The target is the methylated-DNA--[protein]-cysteine S-methyltransferase of Periweissella cryptocerci.

Target sequence: MRIETEFCPVWVAGVDDTITQISFTELTGGQAHFPGGDAFAMQVTEYLAGARDHFELNTEFPYGTAFQKQVWQAMQTIPYGETRTYKEIATLIGSPKAQQAVGQAAKRNPLPFVYPCHRIMGANGKLTGFFGNSEYGLDIKKRLALHEQKSRQLSLFA

Starting binder sequence: SEIKELISERVDEAFSIFSKKLSKEIIEKYKSQNPVEKAKFFLEELKKNNPENQSPLLKKKLEKYLEILKELEQ

Folding the sequences together gives this model.
Amino acid sequence: MRIETEFCPVWVAGVDDTITQISFTELTGGQAHFPGGDAFAMQVTEYLAGARDHFELNTEFPYGTAFQKQVWQAMQTIPYGETRTYKEIATLIGSPKAQQAVGQAAKRNPLPFVYPCHRIMGANGKLTGFFGNSEYGLDIKKRLALHEQKSRQLSLFA
Amino acid sequence: SEIKELISERVDEAFSIFSKKLSKEIIEKYKSQNPVEKAKFFLEELKKNNPENQSPLLKKKLEKYLEILKELEQ
């Protein structure tokens, strides 16, 4: 299922109410609409409007080691509009020397938005660990982080 | 005016997703309007289209944006 946005095109895959992958590049399988994908389309519209700060969706990880799943789940502890370093996430999950492995896990995140890898930043603002570390993926990470910062700016004004 | 620009961007971003099934005529009418009119227009299109799938969060946020935009245009 493809969702066209001014931000970027987004693909979502899954079965029934459960989402198993979100991608910024085309997914094979040509899925039309499915209940989980329709729920995501509504919530991503709300998110881009600044009306939603977290996703309430049924998801399953399609791959990943126990460590990688720990990293992805720890991302959800980062408040909207805030960031953490890879070292901070490594410390949080009880593996304080594993910051490079945290970066690799973030790079492989199958469910961006729901597991907010754009809220993890390298030291000195270095952008890595998003959607395969492609230039396209890293630009999306920057734009998502900025989107959330701007929404916090709006809330402080009002 | 930075706040006005941010709100306008948010309304446009959400409308671009919502409008995928709308006619080109309706989309062009939206684009020709100022930020206050765009927010009003979007709210009316939400009421007309997909009332069972209507987002209460999006509606509330657009209503708040409209309120702020009107205050900024005094």
């Amino acid at each position: 299922m493809r969702i066209e946005t001014e931000f970027c095109p987004v693909w979502v895959a899954g079965v029934d109410d459960t989402i198993t992958q979100i991608s910024f590049t085309e997914l094979t399988g040509g899925q039309a609409h499915f209940p989980g994908g329709d729920a995501f389309a509504m919530q991503v519209t709300e998110y881009l409007a600044g009306a939603r700060d977290h996703f309430e969706l049924n998801t399953e990880f399609p791959y990943g080691t126990a460590f990688q799943k720990q990293v992805w789940q720890a991302m959800q502890t980062i408040p909207y509009g805030e960031t953490r370093t890879y070292k901070e996430i490594a410390t949080l999950i009880g593996s304080p020397k594993a910051q490079q492995a945290v970066g690799q896990a973030a790079k492989r995140n199958p469910l961006p938005f729901v597991y907010p890898c754009h809220r993890i930043m390298g030291a000195n603002g270095k952008l890595t660990g998003f959607f395969g570390n492609s230039e396209y993926g890293l630009d999306i990470k920057k734009r998502l982080a900025l989107h959330e910062q701007k929404s916090r700016q709006l809330s402080l004004f009002a | 005016s930075e706040i006005k620009e941010l709100i306008s961007e948010r309304v446009d971003e959400a409308f671009s997703i919502f409008s995928k099934k709308l006619s080109k005529e309706i989309i062009e009418k939206y684009k020709s309007q100022n930020p206050v009119e765009k927010a009003k227009f979007f709210l009316e299109e939400l009421k007309k289209n997909n009332p069972e799938n209507q987002s209460p969060l999006l509606k509330k946020k657009l209503e708040k944006y409209l309120e702020i935009l009107k205050e900024l245009e005094q």

All structures and effects on binding described here are computed predictions, and none has been measured.

Given R10L, the variant is expected to fall far short of the starting design in binding the target. Arg10, in the binder's first helix, lies against the target's Ala49, His147 and Ser151, and hydrogen bonds to Ser151 and to both the side chain and backbone of His147. Leucine is shorter and can make none of these bonds. The variant cannot be placed reliably on the target, which suggests that this polar network anchors the complex.

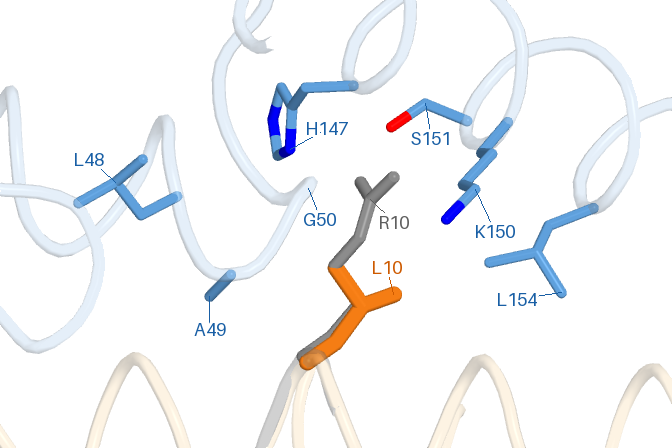
R10L is overlaid on the earlier pose, with the old side chain in gray, the new one in orange and target residues, including Ala49, His147 and Ser151, in blue. These views use one predicted model apiece and draw its polar contacts as dashes; the discussion ignores those that don't recur across predictions.

If R10K were made, binding would probably be compromised. Lysine keeps the positive charge, yet the binder's position again becomes uncertain. A single amine cannot reproduce the broad, flat array of donors in arginine's guanidinium group, so the target's His147 and Ser151 appear to need that geometry as well as a polar partner.

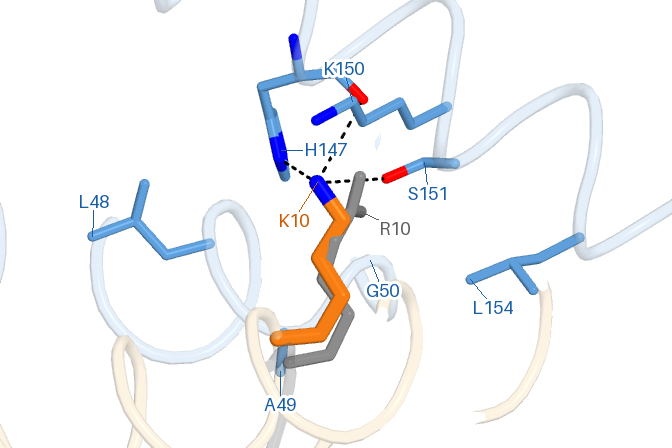
R10K is shown with the target's Ala49, His147, Ser151 and Leu154.

Consider E13N, which is predicted to improve binding greatly. The binder's Glu13, also in the first helix, only grazes the target's Glu6, Leu48 and His147. Asn13 settles against Glu6, and the binder's Arg10 gains contact with the target's Leu154. Replacing an acid with a short, neutral amide plausibly relieves repulsion from Glu6. The E13N design becomes the baseline.

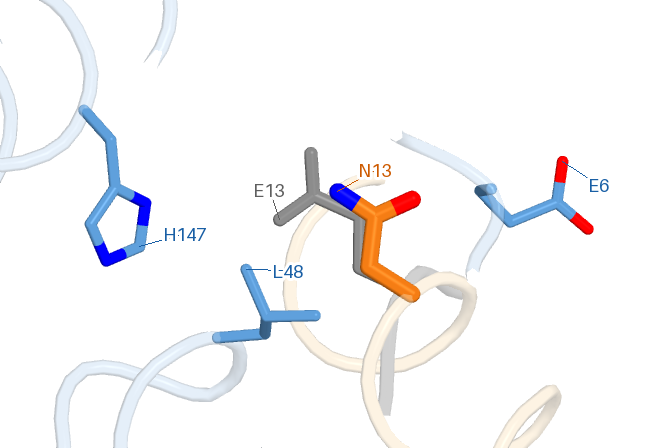
E13N is shown with the target's Glu6, Leu48 and His147.

Given S55L, the variant is expected to bind less well than the baseline. Ser55 sits in a binder loop, touching the target's Met42 and Glu46 and hydrogen bonding to Glu46. Leucine keeps the contacts but loses the bond. The backbone of the binder's Leu57 and Leu58 now bonds to Glu46, and Leu57 reaches the target's Arg52, but this rearrangement apparently does not make up for the serine.

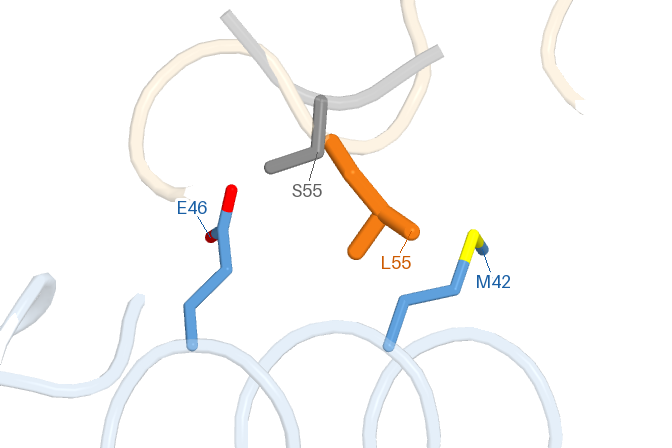
S55L is shown with the target's Met42 and Glu46.

If A14T were made, binding would probably be little affected. Ala14, in the binder's first helix, rests on the target's Thr45 and Ala49. Threonine retains only the Ala49 contact, and the binder's Arg10 loses its own contact with that residue. The position seems to tolerate a little more bulk without profiting from it, and the baseline keeps alanine.

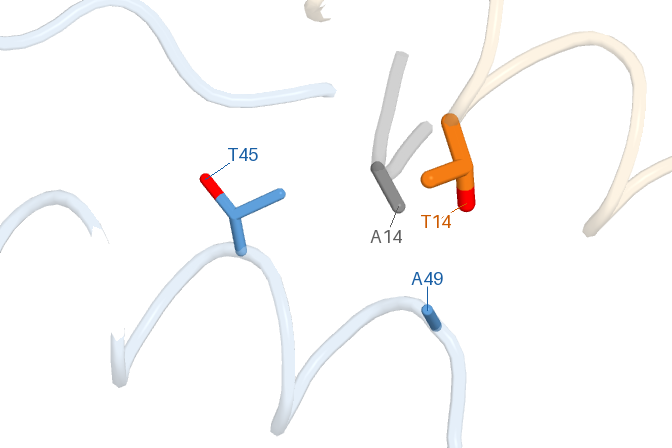
A14T is shown with the target's Thr45 and Ala49.

Consider S55T, which is predicted to worsen binding sharply. Threonine still touches the target's Met42 and Glu46, but despite having a hydroxyl it does not keep serine's hydrogen bond. Nearby, the binder's Gln54 meets Met42, while Leu57 touches the target's Ala51 and bonds to Glu46 through its backbone. The added methyl may turn the hydroxyl away or strain the loop, although the contacts do not explain why the penalty exceeds leucine's.

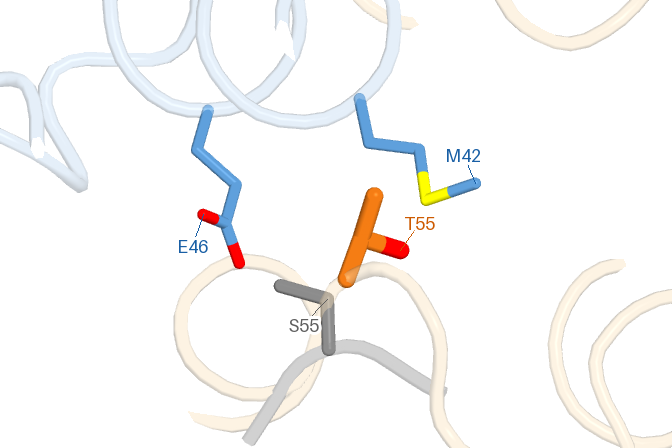
S55T is shown with the target's Met42 and Glu46.

Given S55E, the variant is expected to fall far short of the baseline in binding. The change replaces the binder's hydrogen bond donor to the target's Glu46 with a second carboxylate, and no dependable arrangement of the complex emerges. Charge repulsion probably adds to the cost of the missing bond.

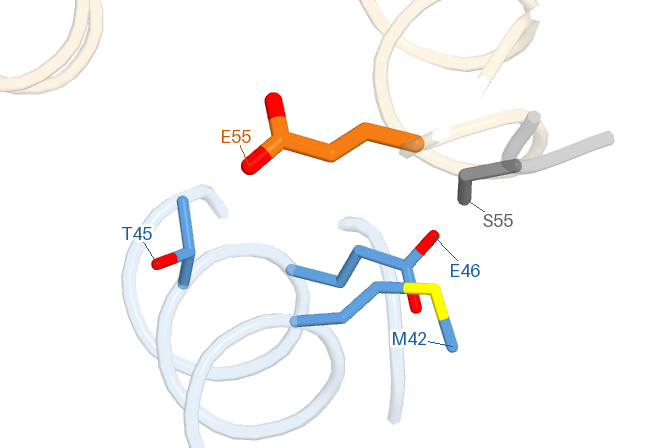
S55E is shown with the target's Met42, Thr45 and Glu46.

If S16W were made, binding would probably be badly compromised. In the baseline, Ser16 of the binder's first helix makes only glancing contact with the target's Glu4, Thr5 and Glu6. Tryptophan lies firmly against the same residues, so contact grows even as the prediction worsens. One possible reason is that a large aromatic ring shields this polar, acidic stretch from water while offering little in return.

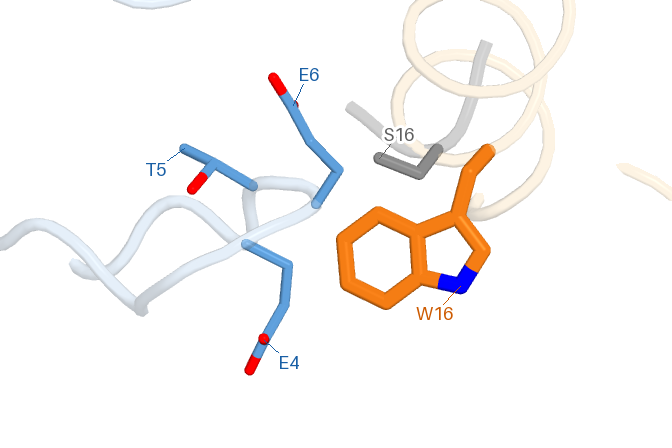
S16W is shown with the target's Glu4, Thr5 and Glu6.

Consider S55F, which is predicted to worsen binding. The ring lies against the target's Met42 and Thr45, giving up both the contact and the hydrogen bond with Glu46. The binder's Gln54 and Leu57 make the same new contacts as they do with threonine. Every replacement tried here lacks serine's bond to Glu46, which suggests that the bond is worth more than added nonpolar surface.

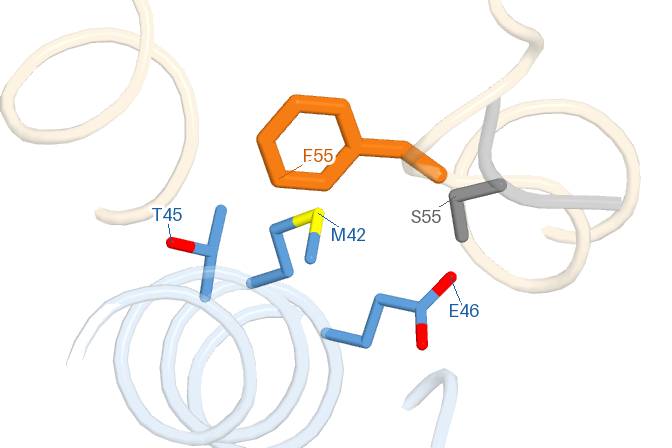
S55F is shown with the target's Met42, Thr45 and Glu46.

Given R10K/L57G, the variant is expected to bind far less well than the baseline. The binder loses the arginine that bonds to the target's His147 and Ser151, together with the leucine in its fourth helix that rests on the target's Glu46. Its placement becomes uncertain. Glycine may also loosen the helix, but R10K alone was unfavorable on the starting design, so this round cannot establish the cost of L57G.

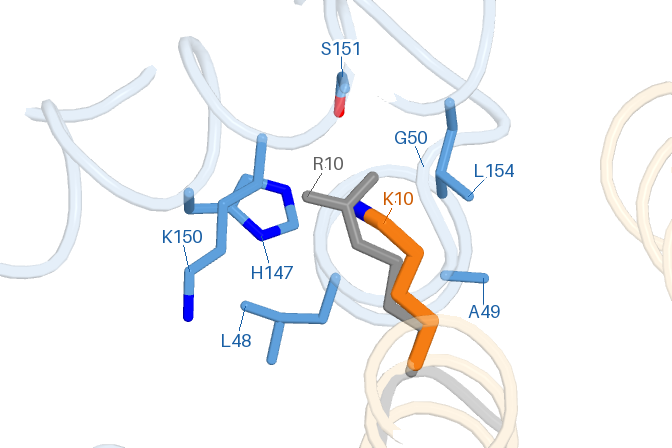
The R10K change of R10K/L57G is overlaid on the earlier pose, near the target's Ala49, His147, Ser151 and Leu154.

If D12H were made, binding would probably be improved. Asp12, in the binder's first helix, merely brushes the target's Glu6, whereas histidine lies against it and forms a hydrogen bond. As at position 13, an acid near Glu6 gives way to a more compatible polar group, so both reduced repulsion and the new bond may contribute. D12H joins E13N in the baseline.

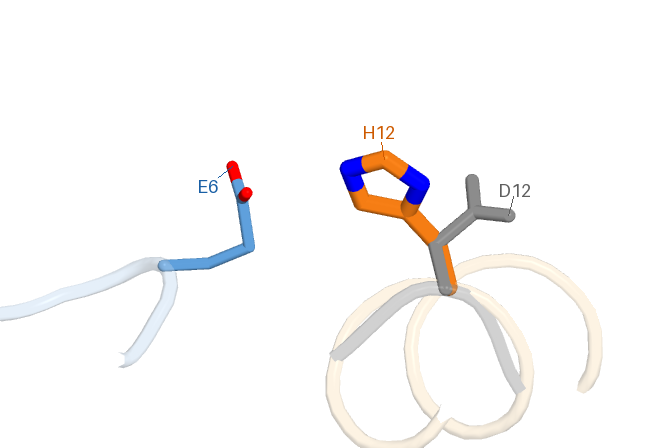
D12H is shown with the target's Glu6.

Consider F18Q, which is predicted to weaken binding. Phe18, in the binder's first helix, has no persistent contact with the target. Glutamine reaches the target's Thr45 and hydrogen bonds to it, so the contacts do not account for the decline. The phenylalanine may support the binder's own fold in a way that a polar side chain cannot.

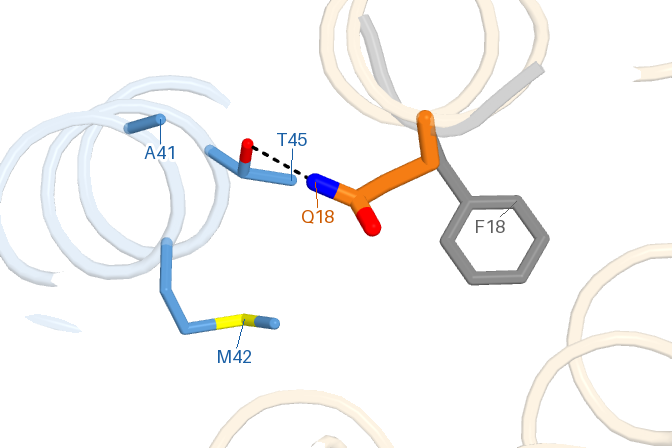
F18Q is shown with the target's Ala41, Met42 and Thr45.

Given I17V/I68T, the variant is expected to surpass the baseline in binding the target. In the binder's first helix, Val17 keeps isoleucine's contact with the target's Thr5 but lets go of Thr45. In the fourth helix, Ile68 rested on the target's Phe157, whereas Thr68 hydrogen bonds to that residue's backbone and touches the target's Ala158.

The binder's Lys61 also gains a bond to the Ala158 backbone, and its Lys64 and Tyr65 come into contact with that residue, while His12 loses its bond to the target's Glu6. A closer hold on the end of the target chain is a plausible source of the gain, but neither change is tested alone. Both enter the baseline.

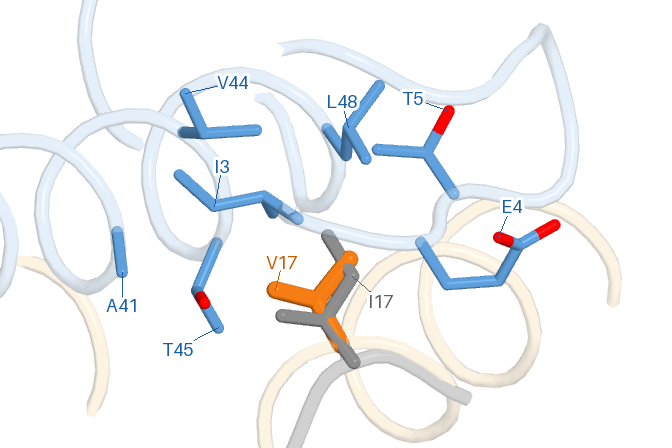
The I17V change of I17V/I68T is shown with the target's Thr5, Thr45 and Leu48.

If Y65I were made, binding would probably be severely compromised. Tyr65, in the binder's fourth helix, hydrogen bonds to the backbone of the target's Ala49 and lies against Leu154 and Ala158, linking separate parts of the target surface. Isoleucine is hydrophobic but has neither the reach nor the hydroxyl, which may explain why the variant has no well-defined position on the target.

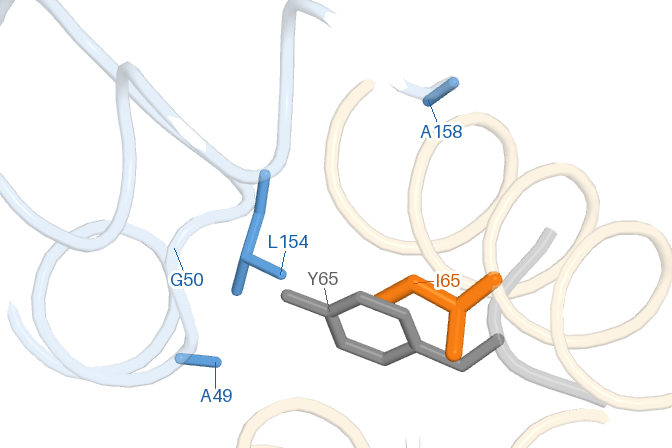
Y65I is shown with the target's Ala49, Gly50, Leu154 and Ala158.

Consider A14K, which is predicted to weaken binding greatly. The binder's Ala14 fits close against the target's helix at Thr45 and Ala49, and with lysine the complex can no longer be modelled with confidence. A space that accepts alanine or threonine is probably too tight, or too shielded from water, for a long charged side chain.

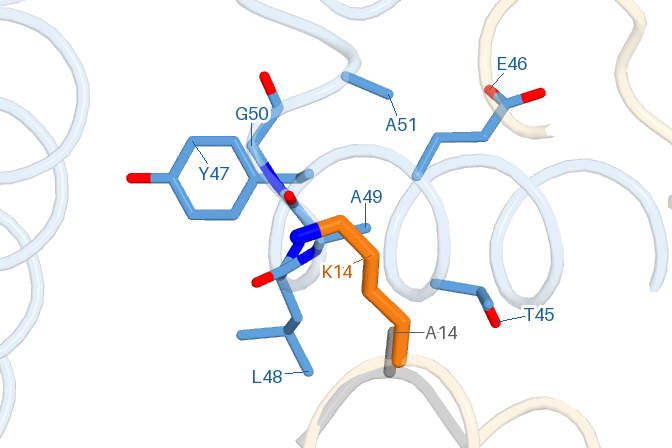
A14K is overlaid on the earlier pose, beside the target's Thr45, Leu48 and Ala49.

Given K21R, the variant is expected to roughly equal the baseline in binding. Lys21 lies in a binder loop and just skims the target's His33, while arginine makes no lasting contact. Exchanging one positive side chain for another seems to matter little at this edge of the interface, in contrast to position 10. The baseline keeps lysine.

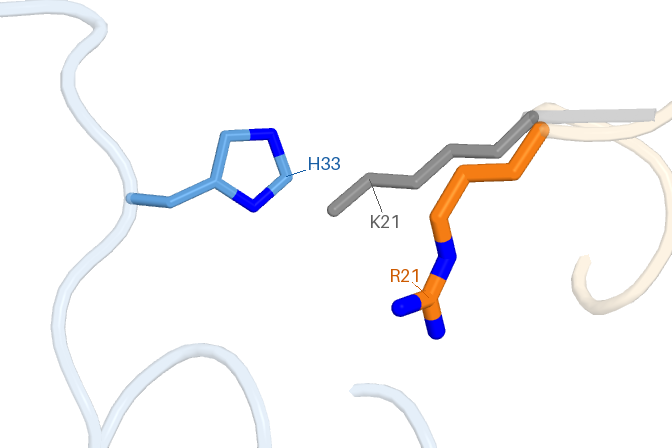
K21R is shown with the target's His33.

If I3V/Y65S were made, binding would probably be much poorer. Ile3, near the start of the binder's first helix, covers the target's Leu154 and Phe157, and valine offers them less nonpolar surface. Serine keeps a hydroxyl at position 65 but is probably too short to reach the target's Ala49 backbone as tyrosine does. The binder's placement is again unreliable. The result agrees with Y65I, although the share due to each change is unknown.

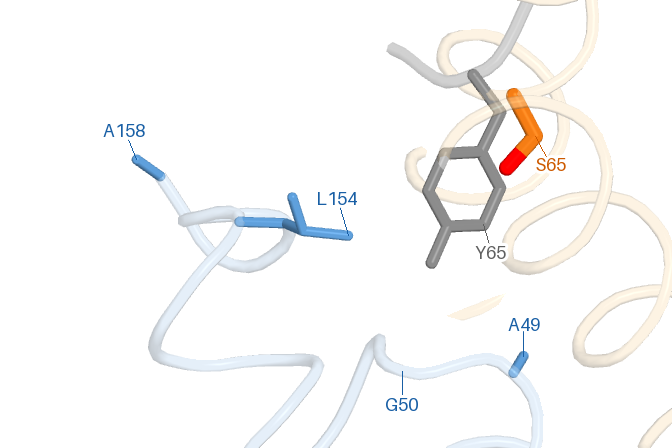
The Y65S change of I3V/Y65S is shown with the target's Ala49, Leu154 and Ala158.

Consider F42I/L57V, which is predicted to worsen binding markedly. Phe42, in the binder's third helix, lightly touches the target's Thr45, and isoleucine makes no stable contact. Val57 meets the target's Ala51 in place of Glu46. The binder's first helix also changes partners: Asn13 leaves the target's Glu6 to touch Leu48 and bond to its backbone, Val17 takes up the Thr45 contact that Ala14 loses, and Ile3 parts from Leu154. Such scattered effects suggest that the binder shifts on the target, but they cannot be assigned to either change alone.

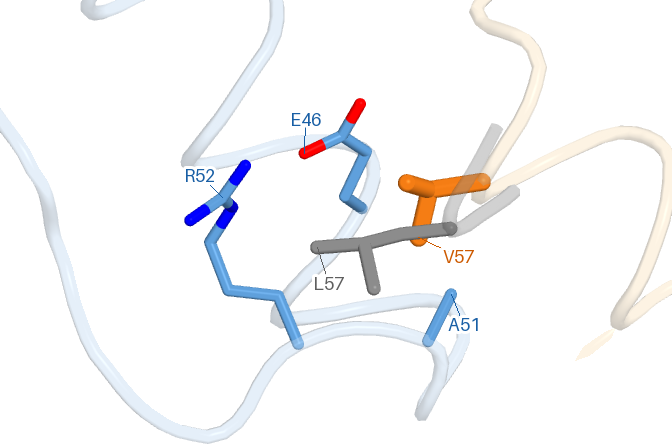
The L57V change of F42I/L57V is shown with the target's Glu46, Ala51 and Arg52.

The best design overall carries D12H/E13N/I17V/I68T. It is predicted to bind far better than the starting design, and its interface is modelled with confidence.

Final binder sequence: SEIKELISERVHNAFSVFSKKLSKEIIEKYKSQNPVEKAKFFLEELKKNNPENQSPLLKKKLEKYLETLKELEQ

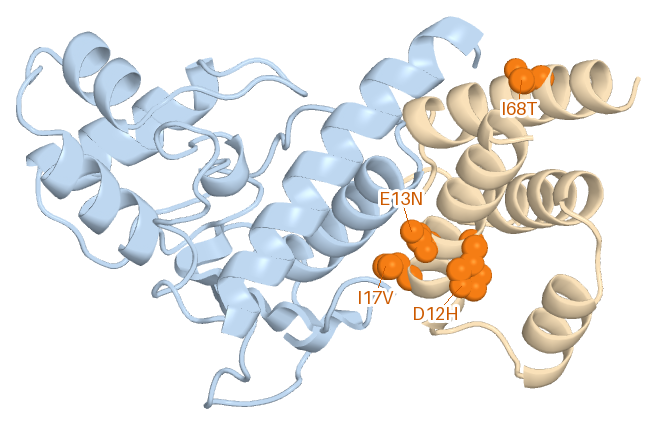
The whole final complex is shown with the target in pale blue, the binder in pale orange and the side chains that differ from the start as orange spheres.

The predictions favor a binder that preserves a few precisely placed hydrogen bonds. Position 10 calls for arginine, facing the target's His147 and Ser151. Position 55 calls for serine, directed at the target's Glu46, and position 65 for tyrosine, spanning the target's Ala49 backbone, Leu154 and Ala158. Around these, the best design keeps Ile3, Leu6 and Ile7 against the target's Leu154, a small Ala14 against its Thr45 and Ala49, and Leu57 against its Glu46.

Near the target's Glu6, the predictions prefer asparagine at binder position 13 and histidine at position 12 to the original acids. Val17 and Thr68 are favored as a pair, with the threonine and Lys61 bonding to the backbone at the end of the target chain. The choices to avoid are acids facing the target's Glu6 or Glu46, lysine at binder position 14, tryptophan at 16, glutamine in place of Phe18, and even close chemical relatives of Arg10 or Ser55. On this surface, added contact alone is a poor guide to predicted binding.